# Mutations at the interface of a minibinder and an archaeal peroxiredoxin

A lysine on one of the target's helices formed the hub of the starting interface, meeting an aspartate, two phenylalanines, a threonine and an isoleucine of a 64-residue minibinder. The target was an OsmC family peroxiredoxin from a Thorarchaeota archaeon. Every structure and binding outcome described here was computed, not measured.

Target sequence: MGQNLNIRSVRDRFGERFSKRALARCGPILFSAWIQSRNVVNHLSEDSQNFDVRLTWTGGKSGDVKVKHKSTIKIGTPPGFKGEDKFHSPEDLFVASATACYMSGFVEFTKKMHISFKSFECDSTVKLESVGRSYEITRIDMKARVVVESESLKGKIERALELAAKYCFVGNSMKCPITHKIEVVVE

Starting binder: STAEYFTEEELELLKKMPHEVASEVVAEKIRVLGENGVDPFFKGFTDEDKLEIAESFIEYLKNQ

Co-folded model of the target and the binder:
Amino acid sequence: MGQNLNIRSVRDRFGERFSKRALARCGPILFSAWIQSRNVVNHLSEDSQNFDVRLTWTGGKSGDVKVKHKSTIKIGTPPGFKGEDKFHSPEDLFVASATACYMSGFVEFTKKMHISFKSFECDSTVKLESVGRSYEITRIDMKARVVVESESLKGKIERALELAAKYCFVGNSMKCPITHKIEVVVE
Amino acid sequence: STAEYFTEEELELLKKMPHEVASEVVAEKIRVLGENGVDPFFKGFTDEDKLEIAESFIEYLKNQ
Repeated sequence: MGQNLNIRSVRDRFGERFSKRALARCGPILFSAWIQSRNVVNHLSEDSQNFDVRLTWTGGKSGDVKVKHKSTIKIGTPPGFKGEDKFHSPEDLFVASATACYMSGFVEFTKKMHISFKSFECDSTVKLESVGRSYEITRIDMKARVVVESESLKGKIERALELAAKYCFVGNSMKCPITHKIEVVVE
Repeated sequence: STAEYFTEEELELLKKMPHEVASEVVAEKIRVLGENGVDPFFKGFTDEDKLEIAESFIEYLKNQ
């Protein structure tokens, strides 16, 4: 696997679209990439991860969700099911997780693309509806607002937001459709 | 950062390449880094998306 980066491998993958001059200049980098990949092969073992939470009932319809080494998330029933409006509902956590994943993906794409931004905000709505004899979450709508330093960053930031939406693994694991509206402004 | 996967000599060579060629070289490195688990972030992207990331990085690199 790591040995497929030699000059012949790159030419085969891209056909012969490299010019002779470009090919002469890129060979050392391609060889270096192949060597680097061989040196780090031991990092291939992490194809899955587990994430553990513990909920402890705290009375009524409330509970504490604990994750090791992290602050407690206080859980309650949403007002629409006769709950008090003071703790986080399961629906709040559902949309919050997708929103957090979207933000984290966006930040990572900007790092990999070497572009910067001044701020990120996202207002998300999750819709809970009666479906048959029960309730289901039927959609999430996200509205992101990003502030950038210059006009030249807007297009790239818009692309980073689109990629973050496309590769949002938490959102991609949800049954309901998710929409993303974006606004990128210069200040 | 994508720059962390290149030596200074390699970065200087990328700066001298035509943008299109440099981007294709970086996109191939990104593919390998993701496939080999060196940077799992890159795993599973389409070739077009890898190229877009690479193009943004090359633009940054050439505009320093």

All mutations were in the binder. Each mutant was built on and compared with the reference, the best design up to that point.

## Helix 3 and the preceding loop

The first mutant combined V21L, D49S and E59I. V21 had no steady target contact. D49 had packed on target L163 and Y167, hydrogen-bonded to Y167 and formed a salt bridge with K166, while E59 had paired with target K156. Predicted affinity was much lower, and no reliable pose emerged. Removing two carboxylates that faced lysines was a plausible cause, although no mutation was tested alone.

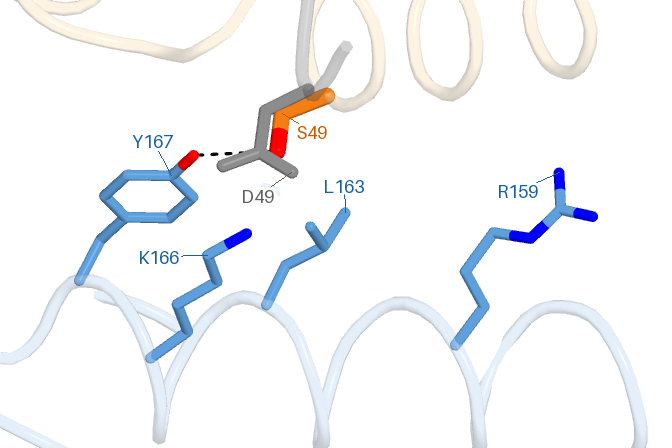
D49S near target R159, L163, K166 and Y167, with the old side chain gray, the new one orange and target residues blue. Dashes in these pictures mark polar contacts in a single prediction; the text follows the consensus of the predictions, so the two can differ.

P40G replaced a loop proline that made no steady contact with the target. Predicted affinity fell sharply. The glycine made no contact either, but the pose shifted. The rigid proline may have held its neighbors D39 and F41 in place against target K112.

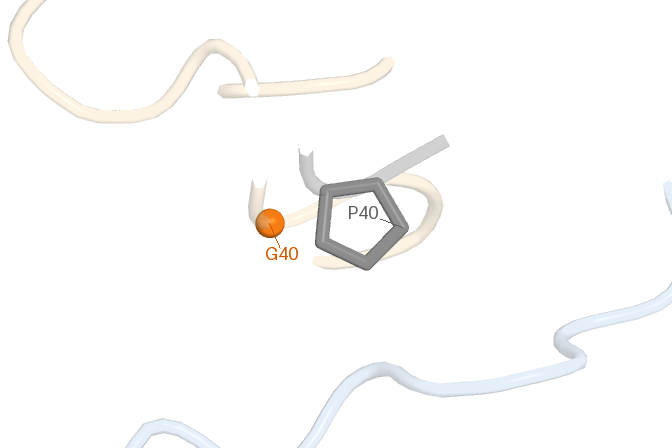
P40G, with no target residue close enough to be drawn.

## Helix 1 and the flanking contacts

S1D and L13E altered a serine hydrogen-bonded to target H114 and a leucine packed on target I29. This mutant had much lower predicted affinity. D1 kept the hydrogen bond, and in a shifted pose E13, E10 and L14 lay against target L30. These contacts did not account for the loss.

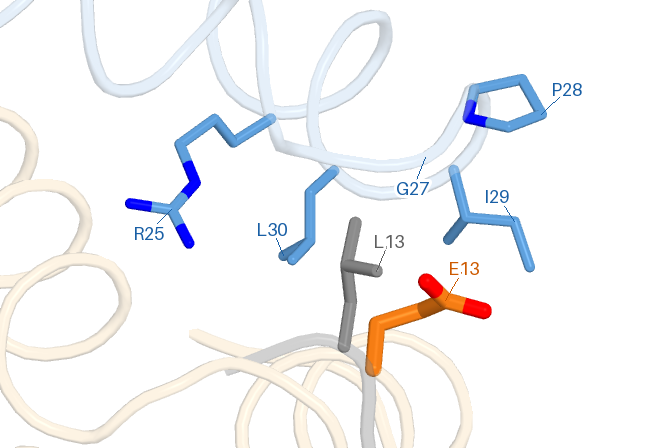
L13E beside target G27, I29 and L30.

L13E was next combined with F45M and Y60W. In the reference, L13 touched target I29, F45 touched F109 and Y167, and Y60 touched H114. Predicted affinity was higher, and this mutant became the reference. The pose moved, with E13 hydrogen-bonding to the backbone of target G27 and L30, while M45 and W60 kept their predecessors' partners. Flexible methionine and the broader tryptophan ring may have fitted better. Since L13E had appeared in both a loss and a gain, it could not be credited on its own.

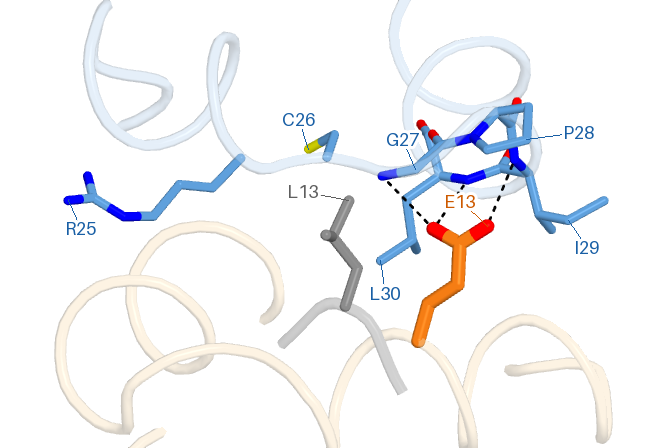
L13E along the target segment from R25 to L30.

E13S, F41A and S56D followed. E13 had bonded to the target backbone, F41 had packed among target G105, E108, F109, K112 and F169, and S56 had hydrogen-bonded to the backbone of target M113. The result was a large drop in predicted affinity. S13 and D56 lost those hydrogen bonds, and A41 only grazed E108 and K112. Alanine probably left the ring's space unfilled, and aspartate cannot normally donate a hydrogen bond to a backbone carbonyl as serine can.

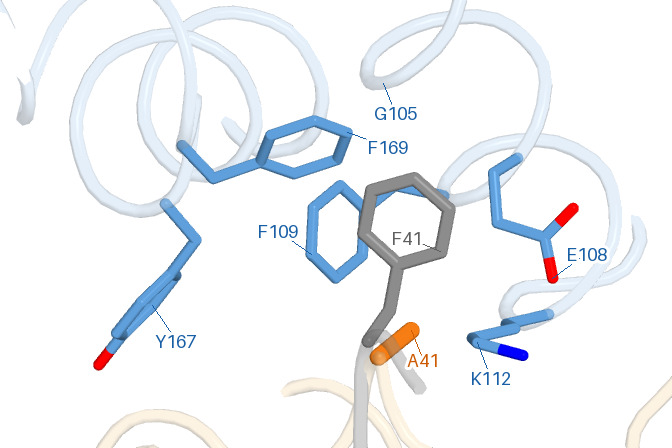
F41A among target G105, E108, F109, K112 and F169.

M17Y and D49W changed a methionine resting on target L30 and the aspartate that now engaged target R159, L163, K166 and Y167. Predicted affinity was far lower. Y17 added contacts with target C26 and G27. W49 packed on R159, E162 and L163, but lost both salt bridges and the bond to Y167, and binder I53 left target F109. As with D49S, the result suggested that this basic patch favored a carboxylate, though other mutations accompanied both changes.

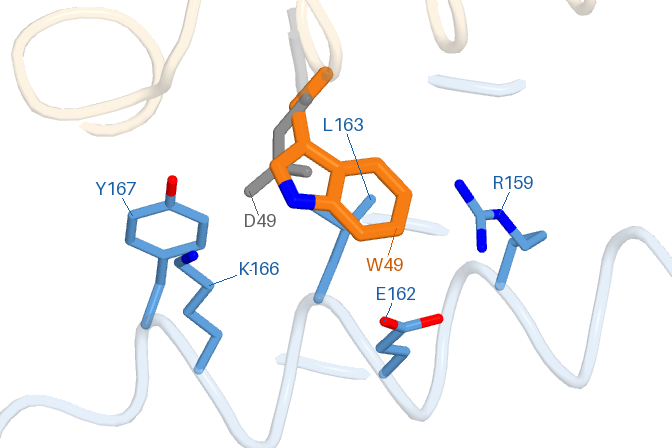
D49W near target R159, E162, L163, K166 and Y167.

Another mutant carried E13L, E20P and F42Y. E13 had bonded to the backbone of target G27 and L30, E20 had no steady partner, and F42 had packed on target K112. Predicted affinity was essentially unchanged, so the reference stayed. L13 packed on target I29, P20 made no contact, and Y42 remained on K112. The hydrogen bonds of E13 thus appeared dispensable, and either ring seemed able to cover the lysine's aliphatic stem.

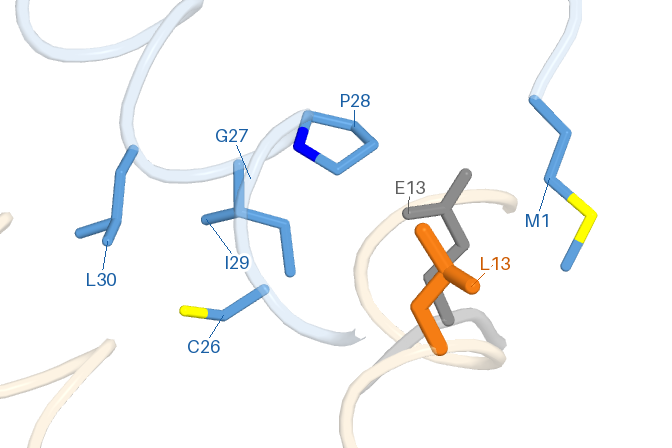
E13L beside target G27, I29 and L30.

E10R, E13D and M17S together replaced residues that all touched target L30. A steep fall in predicted affinity followed. None of the new side chains held a steady contact, the pose shifted, and binder T2 and A3 lost their hydrogen bonds to target K112 and H114. Disturbing this flank may have dislodged the binder's N terminus as well.

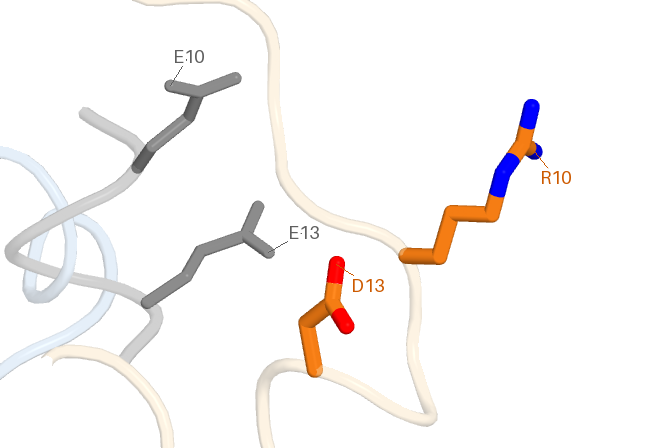
E13D and E10R, with the old binder laid onto the new pose and no target residue close enough to be drawn.

## Helix 2 and the target's basic patch

E24K reversed the charge of a residue that only brushed target F18, S19 and A22. Predicted affinity rose, and the mutation was carried forward. K24 had no steady partner, while binder V21 and F41 lost contact with target R25 and F109, respectively. The gain belonged to this single mutation, but the contacts did not explain it.

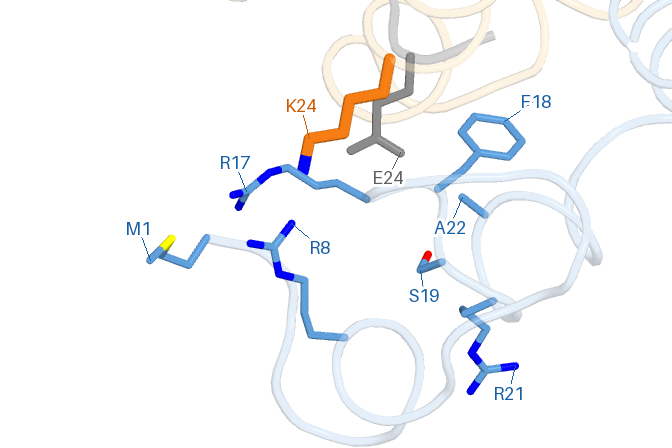
E24K near target R17, F18, S19, R21 and A22.

T46D and E52V were then introduced. The backbone of T46 had hydrogen-bonded to target Y167, and E52 had packed on target R159 and formed a salt bridge with it. The pair gave higher predicted affinity and became the reference. In a shifted pose, D46 kept the backbone bond and added a salt bridge to target K166. V52 still packed on R159, which lost its salt bridges to positions 49 and 52. Charge may have been more useful beside K166 than beside R159, although the two mutations were not separated.

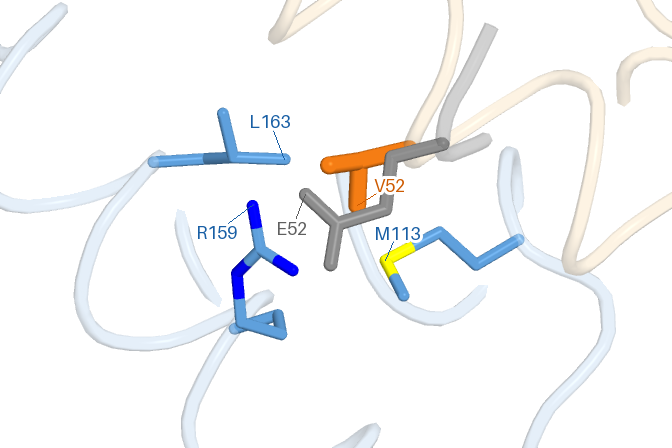
E52V beside target M113, R159 and L163.

## The N terminus, core and rim

T2V, E13L and K16A came next. T2 had hydrogen-bonded to target K112 and H114, whereas E13, in the current pose, and K16 had no steady contacts. Predicted affinity was lower. The binder moved, and L13 packed on target L5, K20, F31 and W34, while A16 stayed free. V2 only packed on K112, and binder A3 lost its bond to H114. Losing the threonine hydroxyl and these terminal bonds may have outweighed the new packing.

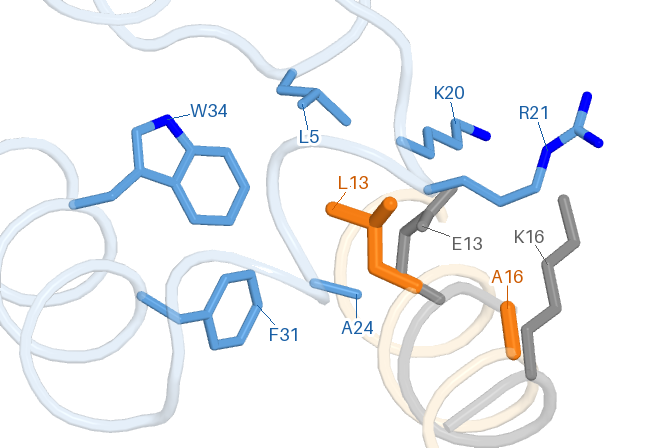
E13L and K16A, with target L5, K20, F31 and W34.

L14E and I53L changed a leucine without steady target contact and an isoleucine seated among target F109, K112, M113 and L163. Predicted affinity dropped substantially. The pose shifted, E14 found no partner, and L53 retained only F109 and K112. Leucine's different branching may have fitted poorly, but a new charge at position 14 could also have disturbed the binder's fold.

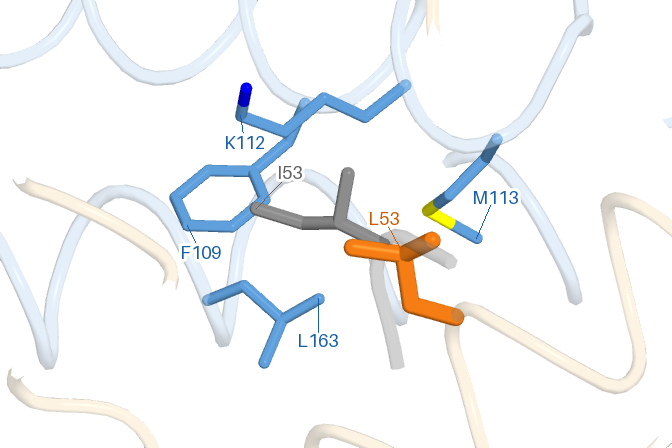
I53L among target F109, K112, M113 and L163.

K29H replaced a lysine in marginal contact with target I35 and N39. Predicted affinity stayed about the same, and the mutation was not kept. H29 packed on target L30 and A33 in a shifted pose, suggesting that this rim contact added little.

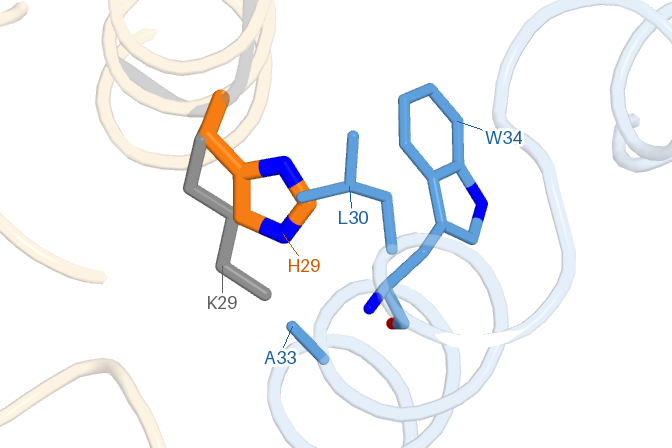
K29H near target L30, A33 and W34, with the old binder laid onto the new pose.

V52L enlarged the side chain resting on target R159. Predicted affinity was comparable, and valine was retained. Leucine made the same contact, so either aliphatic residue apparently sufficed against the arginine's stem.

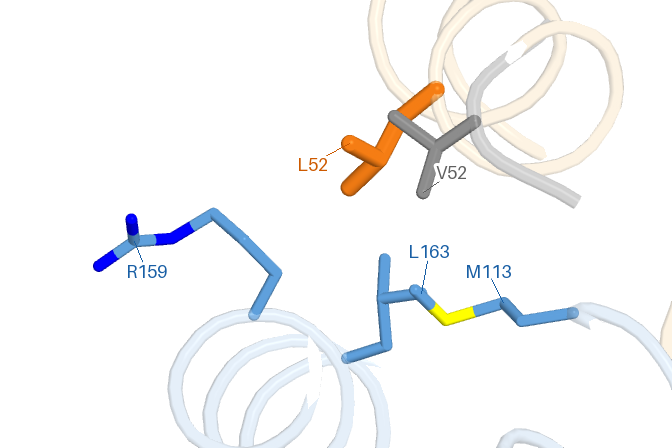
V52L beside target M113, R159 and L163.

S1T and E28S altered residues that lightly touched target K111 and H114, and target S32 and Q36, respectively. Predicted affinity showed no clear change, leaving the reference in place. T1 packed on H114 and S28 remained marginal. Binder Y5 also reached target R38, and binder E10 reached F31 and W34, but these peripheral contacts seemed to contribute little.

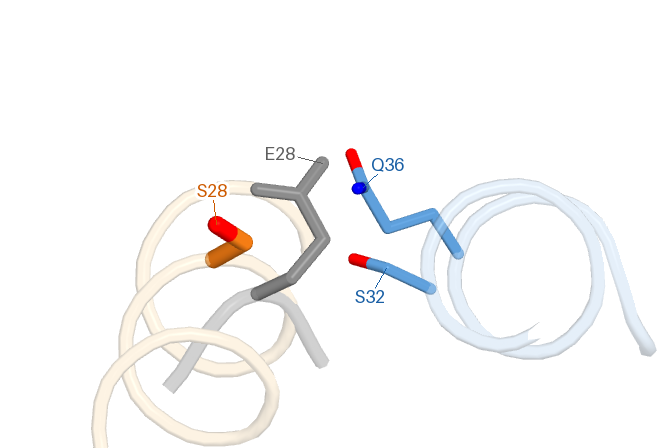
E28S near target S32 and Q36.

## The complete interface

The best design carried L13E, E24K, F45M, T46D, E52V and Y60W. Its predicted affinity was much higher than that of the starting binder, and its interface was modelled with confidence.

Final binder: STAEYFTEEELEELKKMPHEVASKVVAEKIRVLGENGVDPFFKGMDDEDKLVIAESFIEWLKNQ

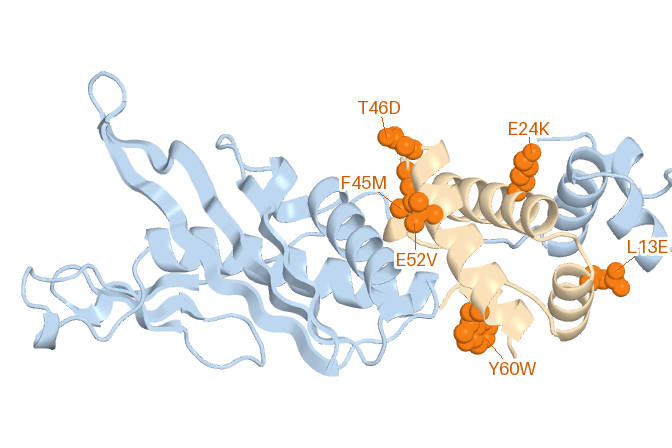
The final complex, with the target pale blue, the binder pale orange and side chains that differ from the start as orange spheres.

The predictions favored a nonpolar core on the target's helices: an aromatic F41 against target E108, K112 and F169, M45 against F109 and Y167, and the branched I53 against F109, K112, M113 and L163. Binder rings covered target K112 (position 42, phenylalanine or tyrosine) and H114 (F57 and W60), and valine or leucine at 52 suited target R159.

Around this core, the favored design paired carboxylates with target lysines: D39 with K112, D46 and D49 with K166, and E59 with K156. The small hydroxyl side chains of T2 and S56 bonded to the backbone of target K112 and M113. Away from direct contact, the predictions preferred proline over glycine at 40 and lysine over glutamate at 24.

They argued against shrinking F41, removing the charge of D49, or replacing T2, I53 or S56, although this evidence came from combined mutations. Extra contacts at the rim did not reliably raise predicted affinity.